Engineer: The target is hydrogenase maturation factor HypA from Eubacteriales: MHELAITQGILDIAVKEATSLGKKSVTRITIKNGVFSGMVPECIQEYYDILSEGTIAEHARLVFEKIPGIIHCEVCGTDSELDRFRLRCPKCGENRVSLVSGRELYVDSMEVEDGD
The starting nanobody, numbered sequentially along its chain, is: QVQLVESGGGLVQAGGSLRLSCAASERTSSILKMGWFRQAPGKEREFVAAIEIKSGETDYADSVKGRFTISRDNNKNTISLQMNSLKPEDTAVYYCAAAGVYNDNGRDRLDLHWGQGTQVTVSS

The two are predicted to dock like this:
């Protein structure tokens, strides 16, 4: 259900952007996928192949690049990668941290073919 | 508050199997990952296995790869650790852990929650 809605969103962005640029087709879409997004790349590609049928983005190859979980220390301001369950700032040792990336998913870029 | 309750520990002979369970007392979509740590007497608590709650992606310490399997039960907010081919070196108190996120005035603050532990003893 959520995977289908996300996949439809990816397709909508690809079709809209390619159409507005006058492009003939979309061949590859690069997606940034947070490690905590819950989105499984293989499932997204399967839904995409079905949904994209008959569009200018039909069967574009989806390339997924991971976004790491980044924590921000509320005490000293240092950002660091979340390592398993280490919820302490590596610089100052405080355990007041916020998650500032890793839950998002978005279209980063796409490859298109010109109309000529 | 998230509270974690472990079960399934016990005494088993080398080569045997045990299955640990950990149930979260409060259901919340804010838990990012759950996992298992263990602590043998006189040693520091060490990572065993983890699972990303939404994706099901798993991570294992090298010492348990191929022998232990972590899994989740989406219907009950429960994770399990299937421990096969147990060795005396696996003797420890096993702790369930959960990394949670909660909104605090627009910030996604992280919390780490621990269970009380369950004893696993592997005899030779």
């Amino acid at each position: 259900m959520h995977e289908l809605a996300i996949t439809q969103g990816i397709l909508d962005i690809a079709v809209k952007e390619a159409t507005s640029l006058g492009k003939k087709s979309v061949t590859r879409i690069t997606i940034k996928n947070g490690v905590f997004s819950g989105m499984v790349p293989e499932c997204i590609q399967e839904y995409y192949d079905i949904l994209s049928e008959g569009t200018i983005a039909e069967h574009a190859r989806l390339v997924f690049e991971k976004i790491p979980g980044i924590i921000h220390c509320e005490v000293c301001g240092t950002d660091s990668e979340l390592d398993r369950f280490r919820l302490r700032c590596p610089k100052c040792g405080e355990n007041r941290v916020s998650l500032v990336s890793g839950r998002e998913l978005y279209v980063d870029s796409m490859e298109v073919e010109d109309g000529d | 508050q998230v509270q974690l309750v472990e079960s399934g520990g016990g005494l088993v002979q080398a080569g045997g199997s045990l299955r640990l369970s950990c149930a979260a007392s409060e259901r919340t979509s804010s838990i990012l990952k759950m996992g298992w740590f263990r602590q043998a007497p006189g040693k520091e608590r060490e990572f065993v296995a983890a699972i990303e709650i939404k994706s099901g992606e798993t991570d294992y310490a090298d010492s348990v790869k191929g022998r232990f399997t972590i899994s989740r039960d989406n219907n009950k907010n429960t994770i399990s650790l299937q421990m096969n081919s147990l060795k005396p070196e696996d003797t420890a108190v096993y702790y369930c852990a959960a990394a949670g996120v909660y909104n605090d005035n627009g910030r996604d603050r992280l919390d780490l929650h621990w269970g009380q532990g369950t004893q696993v003893t592997v005899s030779s």

Analyst: All structures and binding outcomes here are computed predictions, not measurements.

Engineer: Is the binder's Arg109→Thr, in CDR3, harmful or helpful to the complex?

Analyst: Harmful, by prediction. Arginine sits near the like-charged target Arg96. Threonine removes that repulsion but only grazes target Val97 and Ser98, so it may be too short to fill the site.

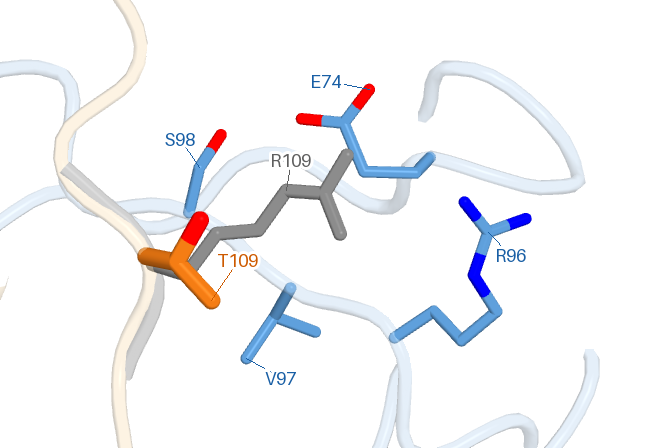
Arg109→Thr, with the old side chain gray, the new one orange, and target Glu74, Arg96, Val97 and Ser98 blue. Only one of the repeated predictions is pictured each time, with dashes for its possible hydrogen bonds; the discussion ignores those that don't recur across predictions.

Engineer: Assess whether Asp59→Arg in CDR2 damages binding.

Analyst: It does; predicted binding suffers badly. Aspartate forms a salt bridge with target Arg84, whereas the mutant cannot be placed reliably. Reversing the charge probably turns attraction into repulsion.

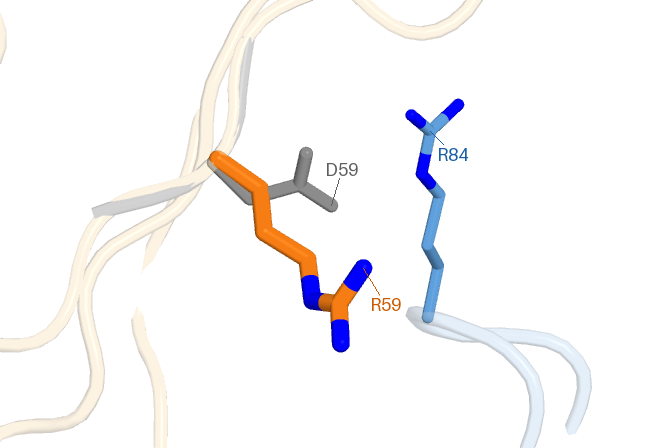
Asp59→Arg beside target Arg84, with the mutant laid onto the earlier pose.

Engineer: Would dropping Asp108→Asn in CDR3 mean missing a better binder?

Analyst: Yes, keep it; it is predicted to bind better and becomes the running best. Asparagine gives up a salt bridge with target Arg103, keeps the backbone hydrogen bond to target Leu99, and now rests against that leucine. A neutral side chain may suit this hydrophobic neighbor better.

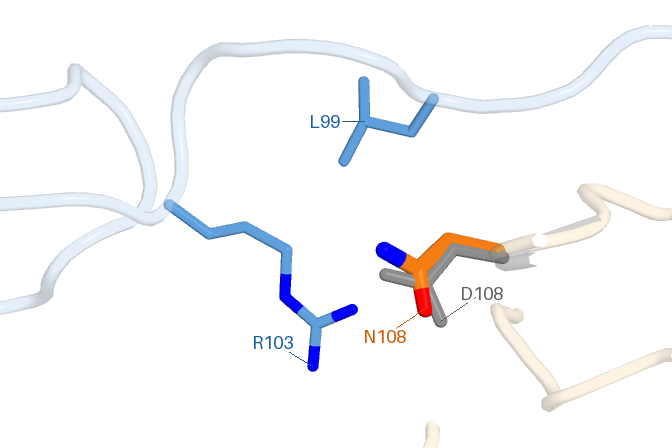
Asp108→Asn with target Leu99 and Arg103.

Engineer: Sort Asn108→His into stronger binder, weaker binder, or no change.

Analyst: Weaker binder, as modelled. The backbone bond to target Leu99 survives, but the packing against it goes. The ring perhaps fits less well than the compact amide.

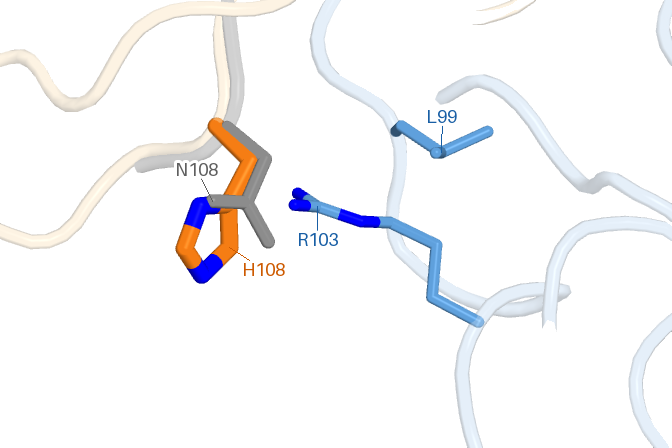
Asn108→His with target Leu99 and Arg103.

Engineer: How's binding affected by Lys54→Thr in CDR2?

Analyst: Very negatively, in the prediction. Both residues lie against target Gly38. Elsewhere, binder Asn108 gains a hydrogen bond to target Arg103, while binder Leu110 loses its backbone bond to target Val97. Disturbed backbone pairing may contribute, but the local contact doesn't explain so large a drop.

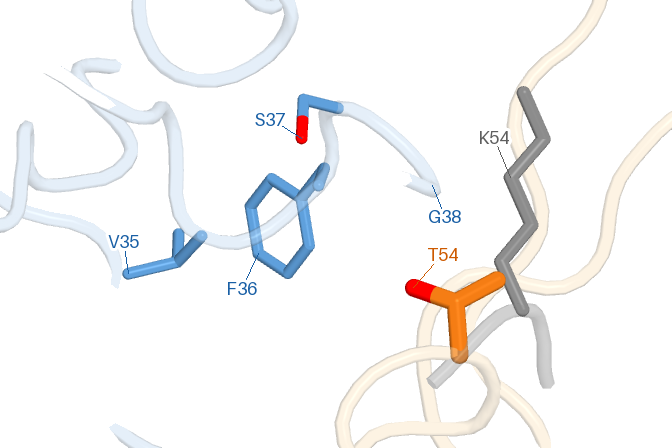
Lys54→Thr with target Val35, Phe36, Ser37 and Gly38.

Engineer: Is Arg109→Met in CDR3 harmful or helpful?

Analyst: Helpful to predicted binding, so it joins Asn108 in the running best. Arginine presses against target Arg96 despite their like charges. Methionine contacts target Glu74, Arg96, Val97 and Ser98, though binder Asn108 loses its packing against target Leu99. Given threonine's result, the benefit seems to need length as well as neutrality.

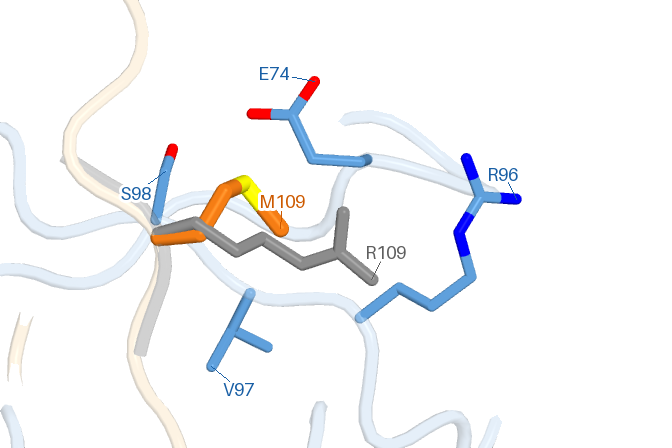
Arg109→Met with target Glu74, Arg96, Val97 and Ser98.

Engineer: Assess whether Arg107→Tyr in CDR3 damages binding.

Analyst: It does; computed binding suffers. Arginine makes a salt bridge with target Glu74, which tyrosine merely brushes. That pairing apparently outweighs the cost of arginine lying near target Arg96.

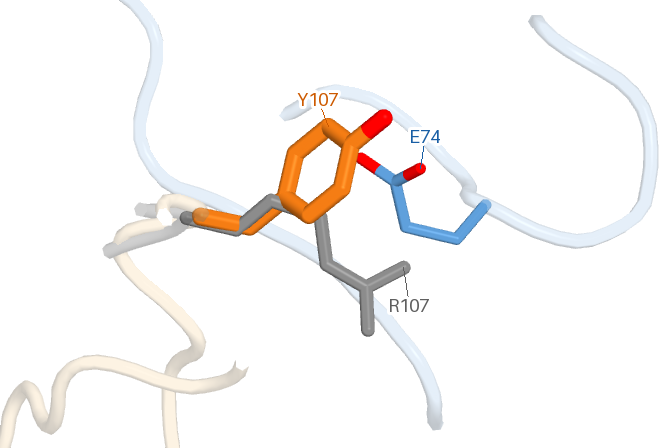
Arg107→Tyr with target Glu74.

Engineer: If I drop Asp111→Ser in CDR3, do I miss a better binder?

Analyst: No, it is expected to bind about the same, so Asp111 stays. Either residue only skims target Leu87, suggesting that neither contributes much.

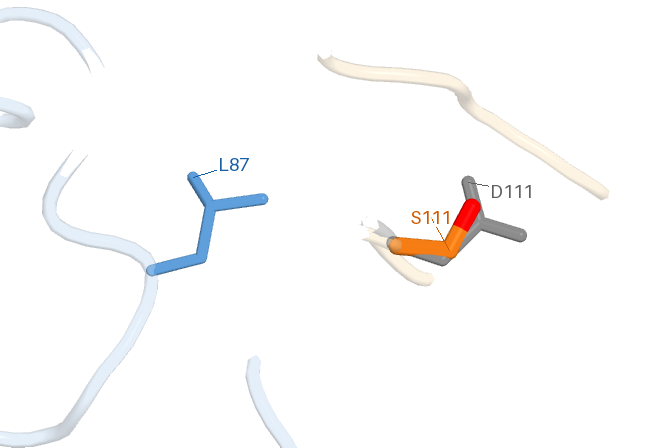
Asp111→Ser with target Leu87.

Engineer: Sort Ala99→Leu with Leu112→Val, both in CDR3: stronger, weaker, or no change?

Analyst: A stronger binder by prediction, and both substitutions enter the running best. Binder position 99 still contacts target Phe85, now with a larger hydrophobic side chain. Binder Leu112 touches Phe85 at this stage, while valine reaches both it and target Leu87. The pair may fit more snugly around the ring, but neither substitution can be credited alone.

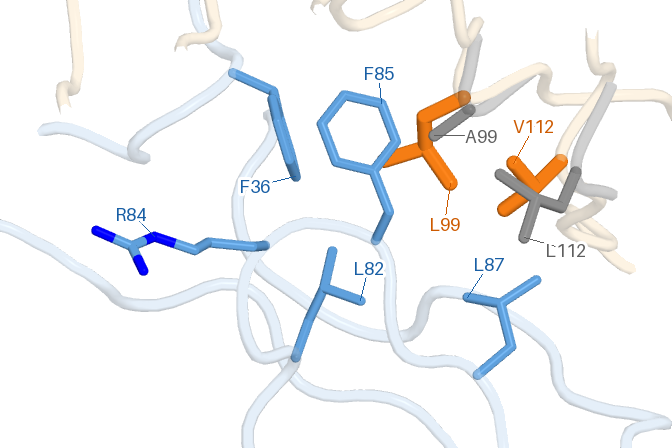
Ala99→Leu and Leu112→Val with target Phe36, Leu82, Arg84, Phe85 and Leu87.

Engineer: How's binding affected by Lys33→Thr in CDR1 with Leu99→Phe in CDR3?

Analyst: Negatively, by a wide predicted margin. Phenylalanine extends beyond target Phe85 to Phe36, Leu82 and Leu87. Threonine keeps lysine's contact with Phe85 but loses Phe36. Binder Glu52 also leaves Phe36, binder Glu57 loses its salt bridge with target Lys66, and binder Lys54 is no longer near target Arg103. Extra packing in one place may cost the fit elsewhere, though the two effects cannot be separated.

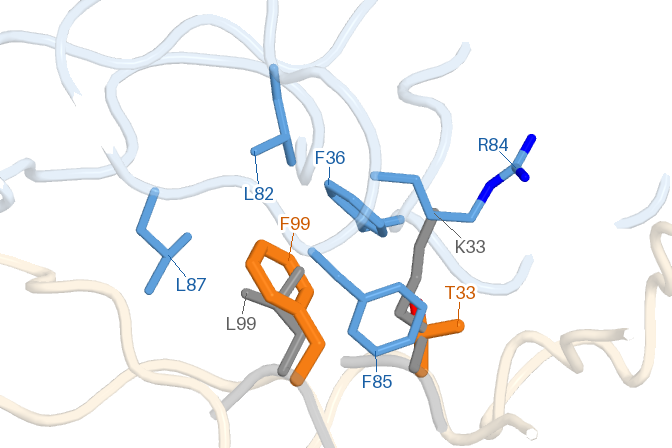
Leu99→Phe and Lys33→Thr with target Phe36, Leu82, Arg84, Phe85 and Leu87.

Engineer: Is Asp59→Gln in CDR2 with Leu99→Arg in CDR3 harmful or helpful?

Analyst: Very harmful, as modelled, and the pose changes. Glutamine has no stable contact to replace the salt bridge with target Arg84. Where leucine meets target Phe85, arginine instead pairs with target Glu17 and hydrogen bonds to the backbone of target Asp108. Losing the acid or bringing charge into a hydrophobic site could each unseat the binder.

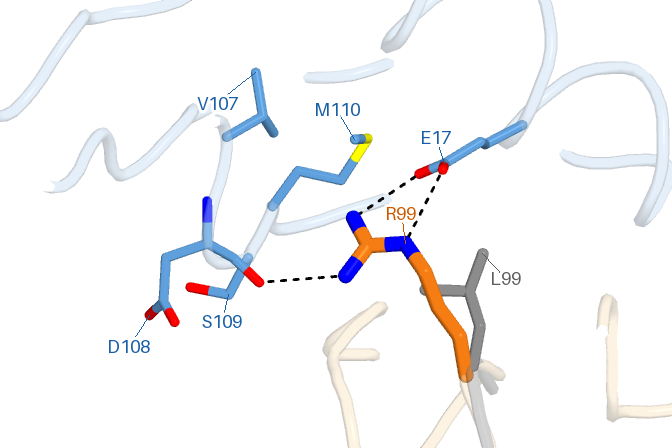
Leu99→Arg with target Glu17, Val107, Asp108, Ser109 and Met110, the old binder laid onto the new pose.

Engineer: Assess whether Val101→Glu with Asp111→Trp, both in CDR3, damages binding.

Analyst: It does; predicted binding suffers. The old residues lightly touch target Arg103 and Leu87, respectively. The mutant sits differently, with glutamate forming a salt bridge to target Lys23 and tryptophan grazing target Asp108 and Ser109. The new bridge apparently doesn't repay the move, and which substitution drives it is unclear.

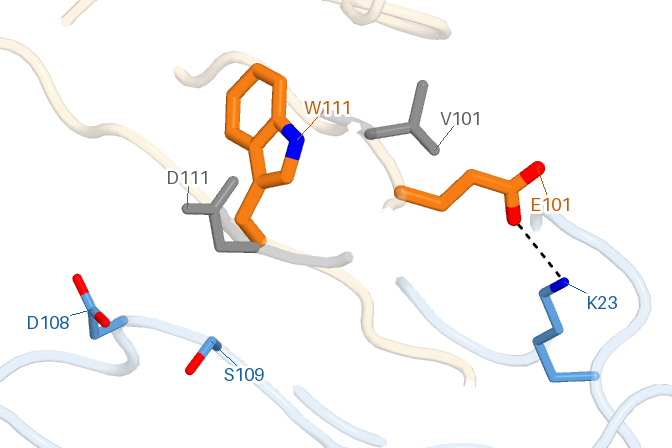
Val101→Glu and Asp111→Trp with target Lys23, Asp108 and Ser109, the old binder laid onto the new pose.

Engineer: Would leaving out Ser55→Leu in CDR2 cost me a better binder?

Analyst: No, computed binding is about the same, so Ser55 stays. Leucine keeps the contact with target Gly38 and adds Val40. Binder Lys33 trades target Phe36 for Arg84, binder Leu99 gains target Leu87, and binder Lys54 parts from target Arg103. These shifts may cancel out.

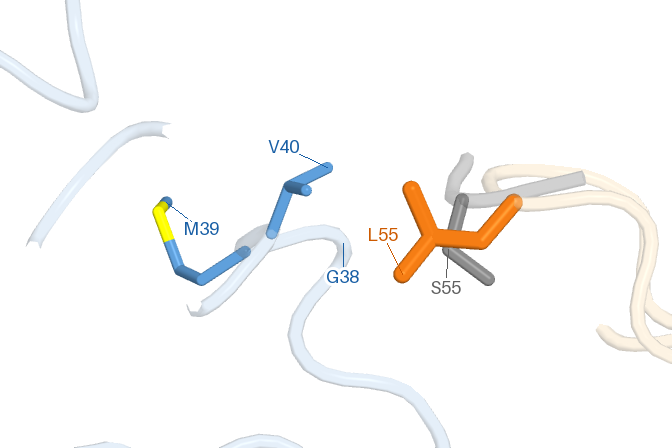
Ser55→Leu with target Gly38, Met39 and Val40.

Engineer: Sort Leu32→Tyr in CDR1: stronger, weaker, or no change?

Analyst: Weaker, by prediction. Tyrosine still lies against target Phe36 and adds a hydrogen bond to target Arg103, which binder Lys54 no longer approaches. Binder Leu99 gains Phe36 and binder Leu110 gains target Ile71, but binder Lys33 and Glu52 both lose Phe36. The larger ring may disturb the arrangement around that phenylalanine.

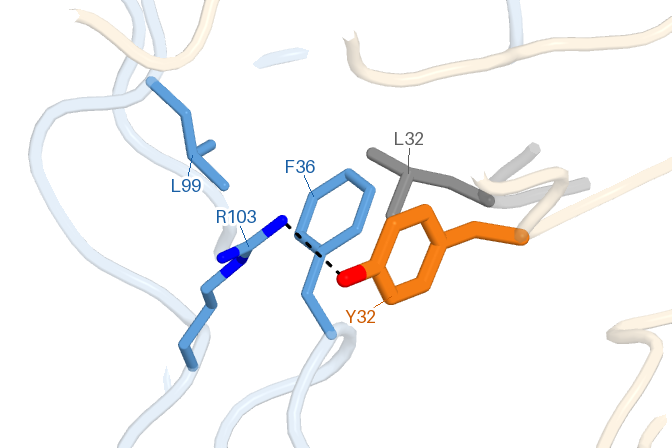
Leu32→Tyr with target Phe36, Leu99 and Arg103.

Engineer: How's binding affected by Ala97→Lys in CDR3?

Analyst: It isn't, really, in the prediction, so Ala97 stays. Both side chains contact target Phe85. Binder Phe47 and Val112 lose that ring, while binder Leu99 gains target Phe36. Lysine's flexible hydrocarbon stem may replace some of the lost packing.

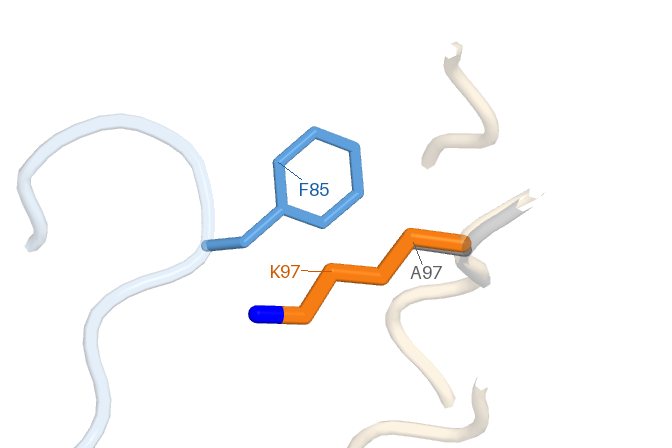
Ala97→Lys with target Phe85.

Engineer: Is Lys33→Phe in CDR1 with Met109→Lys in CDR3 harmful or helpful?

Analyst: Very harmful to modelled binding. Phenylalanine keeps target Phe36 and Phe85 and adds Arg84, but Lys109 holds none of methionine's contacts. Binder Val101 and Asn108 gain packing against target Arg103 and Leu99, respectively, while binder Phe47 loses Phe85 and binder Ser55 loses target Gly38. Returning positive charge near target Arg96 is a plausible cause, though this pair doesn't isolate it.

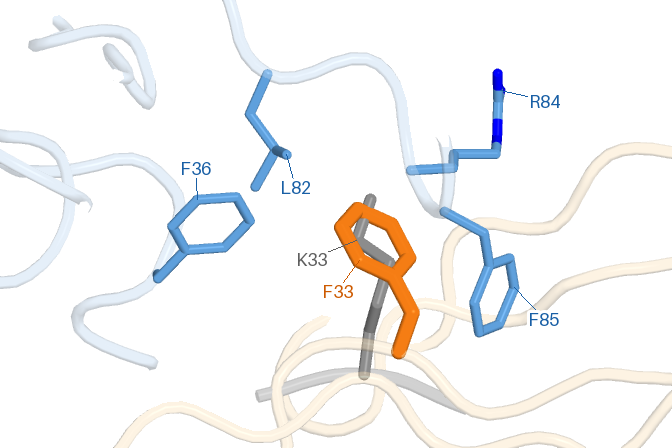
Lys33→Phe with target Phe36, Leu82, Arg84 and Phe85.

Engineer: Assess whether Gly35→Tyr in CDR1 with Asn108→Phe in CDR3 damages binding.

Analyst: It does; predicted binding falls sharply, and no reliable pose emerges. Glycine just reaches target Phe85, and asparagine pairs with the backbone of target Leu99. Either new ring might crowd its site, which at 108 would agree with the histidine result.

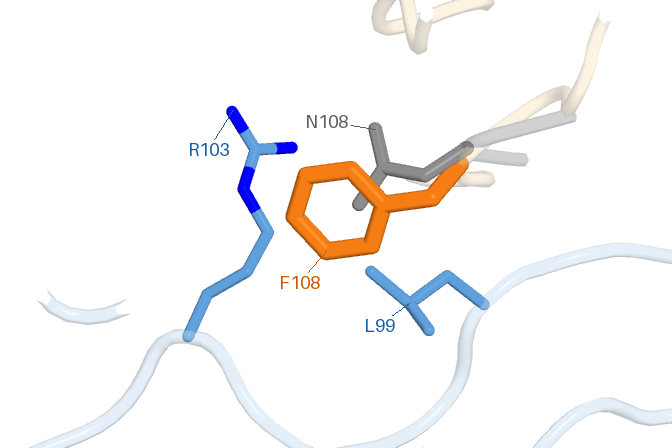
Asn108→Phe with target Leu99 and Arg103, the mutant laid onto the earlier pose.

Engineer: Would dropping Met34→Ile in CDR1 mean missing a better binder?

Analyst: No, it is predicted to bind about the same, so Met34 stays. Both residues hardly reach target Phe85. Binder Lys33 gains target Arg84 and binder Lys54 moves clear of target Arg103, with no evident benefit.

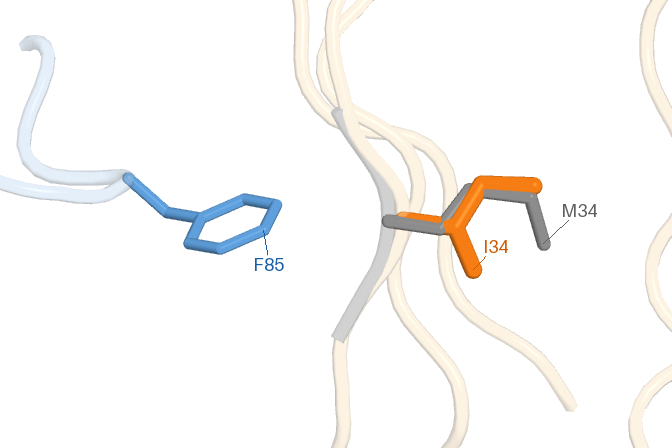
Met34→Ile with target Phe85.

Engineer: Which design is best overall?

Analyst: The one carrying Asp108→Asn, Arg109→Met, Ala99→Leu and Leu112→Val. Its predicted binding is far better than the starting design's, and its interface is modelled with confidence.
Its sequence is: QVQLVESGGGLVQAGGSLRLSCAASERTSSILKMGWFRQAPGKEREFVAAIEIKSGETDYADSVKGRFTISRDNNKNTISLQMNSLKPEDTAVYYCAALGVYNDNGRNMLDVHWGQGTQVTVSS

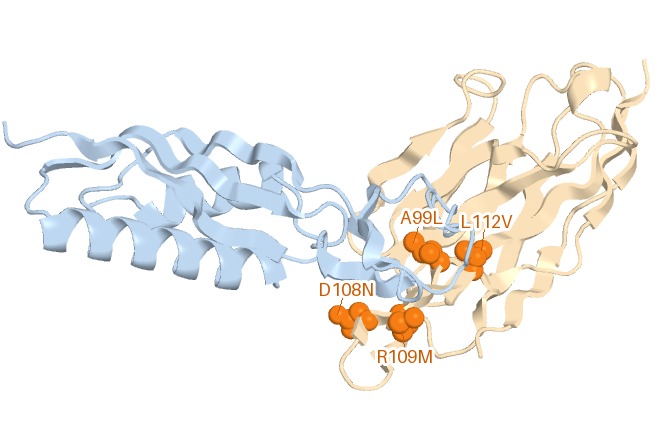
The final complex, with the target pale blue, the binder pale orange and the side chains that differ from the start as orange spheres.

Engineer: What does this target want from a binder?

Analyst: The predictions favor a largely hydrophobic pocket for target Phe85, built from binder Lys33, Phe37, Phe47, Ala50, Ala97, Leu99 and Val112. Binder Leu32, Lys33 and Glu52 cover target Phe36.

They also favor CDR3 running along a target strand, with binder Asn108 and Leu110 making backbone hydrogen bonds to target Leu99 and Val97. Among the side chains tried, a compact neutral one does best at 108 and a long uncharged one at 109. Salt bridges from binder Asp59 to target Arg84 and binder Arg107 to target Glu74 appear worth keeping. Those from binder Glu57 to target Lys66 and binder Asp104 to target Arg96 are not directly tested.

On the binder, the predictions disfavor reversing the charge at 59, threonine at 54 or 109, and rings at 32, 107 or 108. Phenylalanine or arginine at 99 fares poorly too, though each appears only alongside another substitution. The single substitutions at 34, 55, 97 and 111 are tolerated without predicted gain.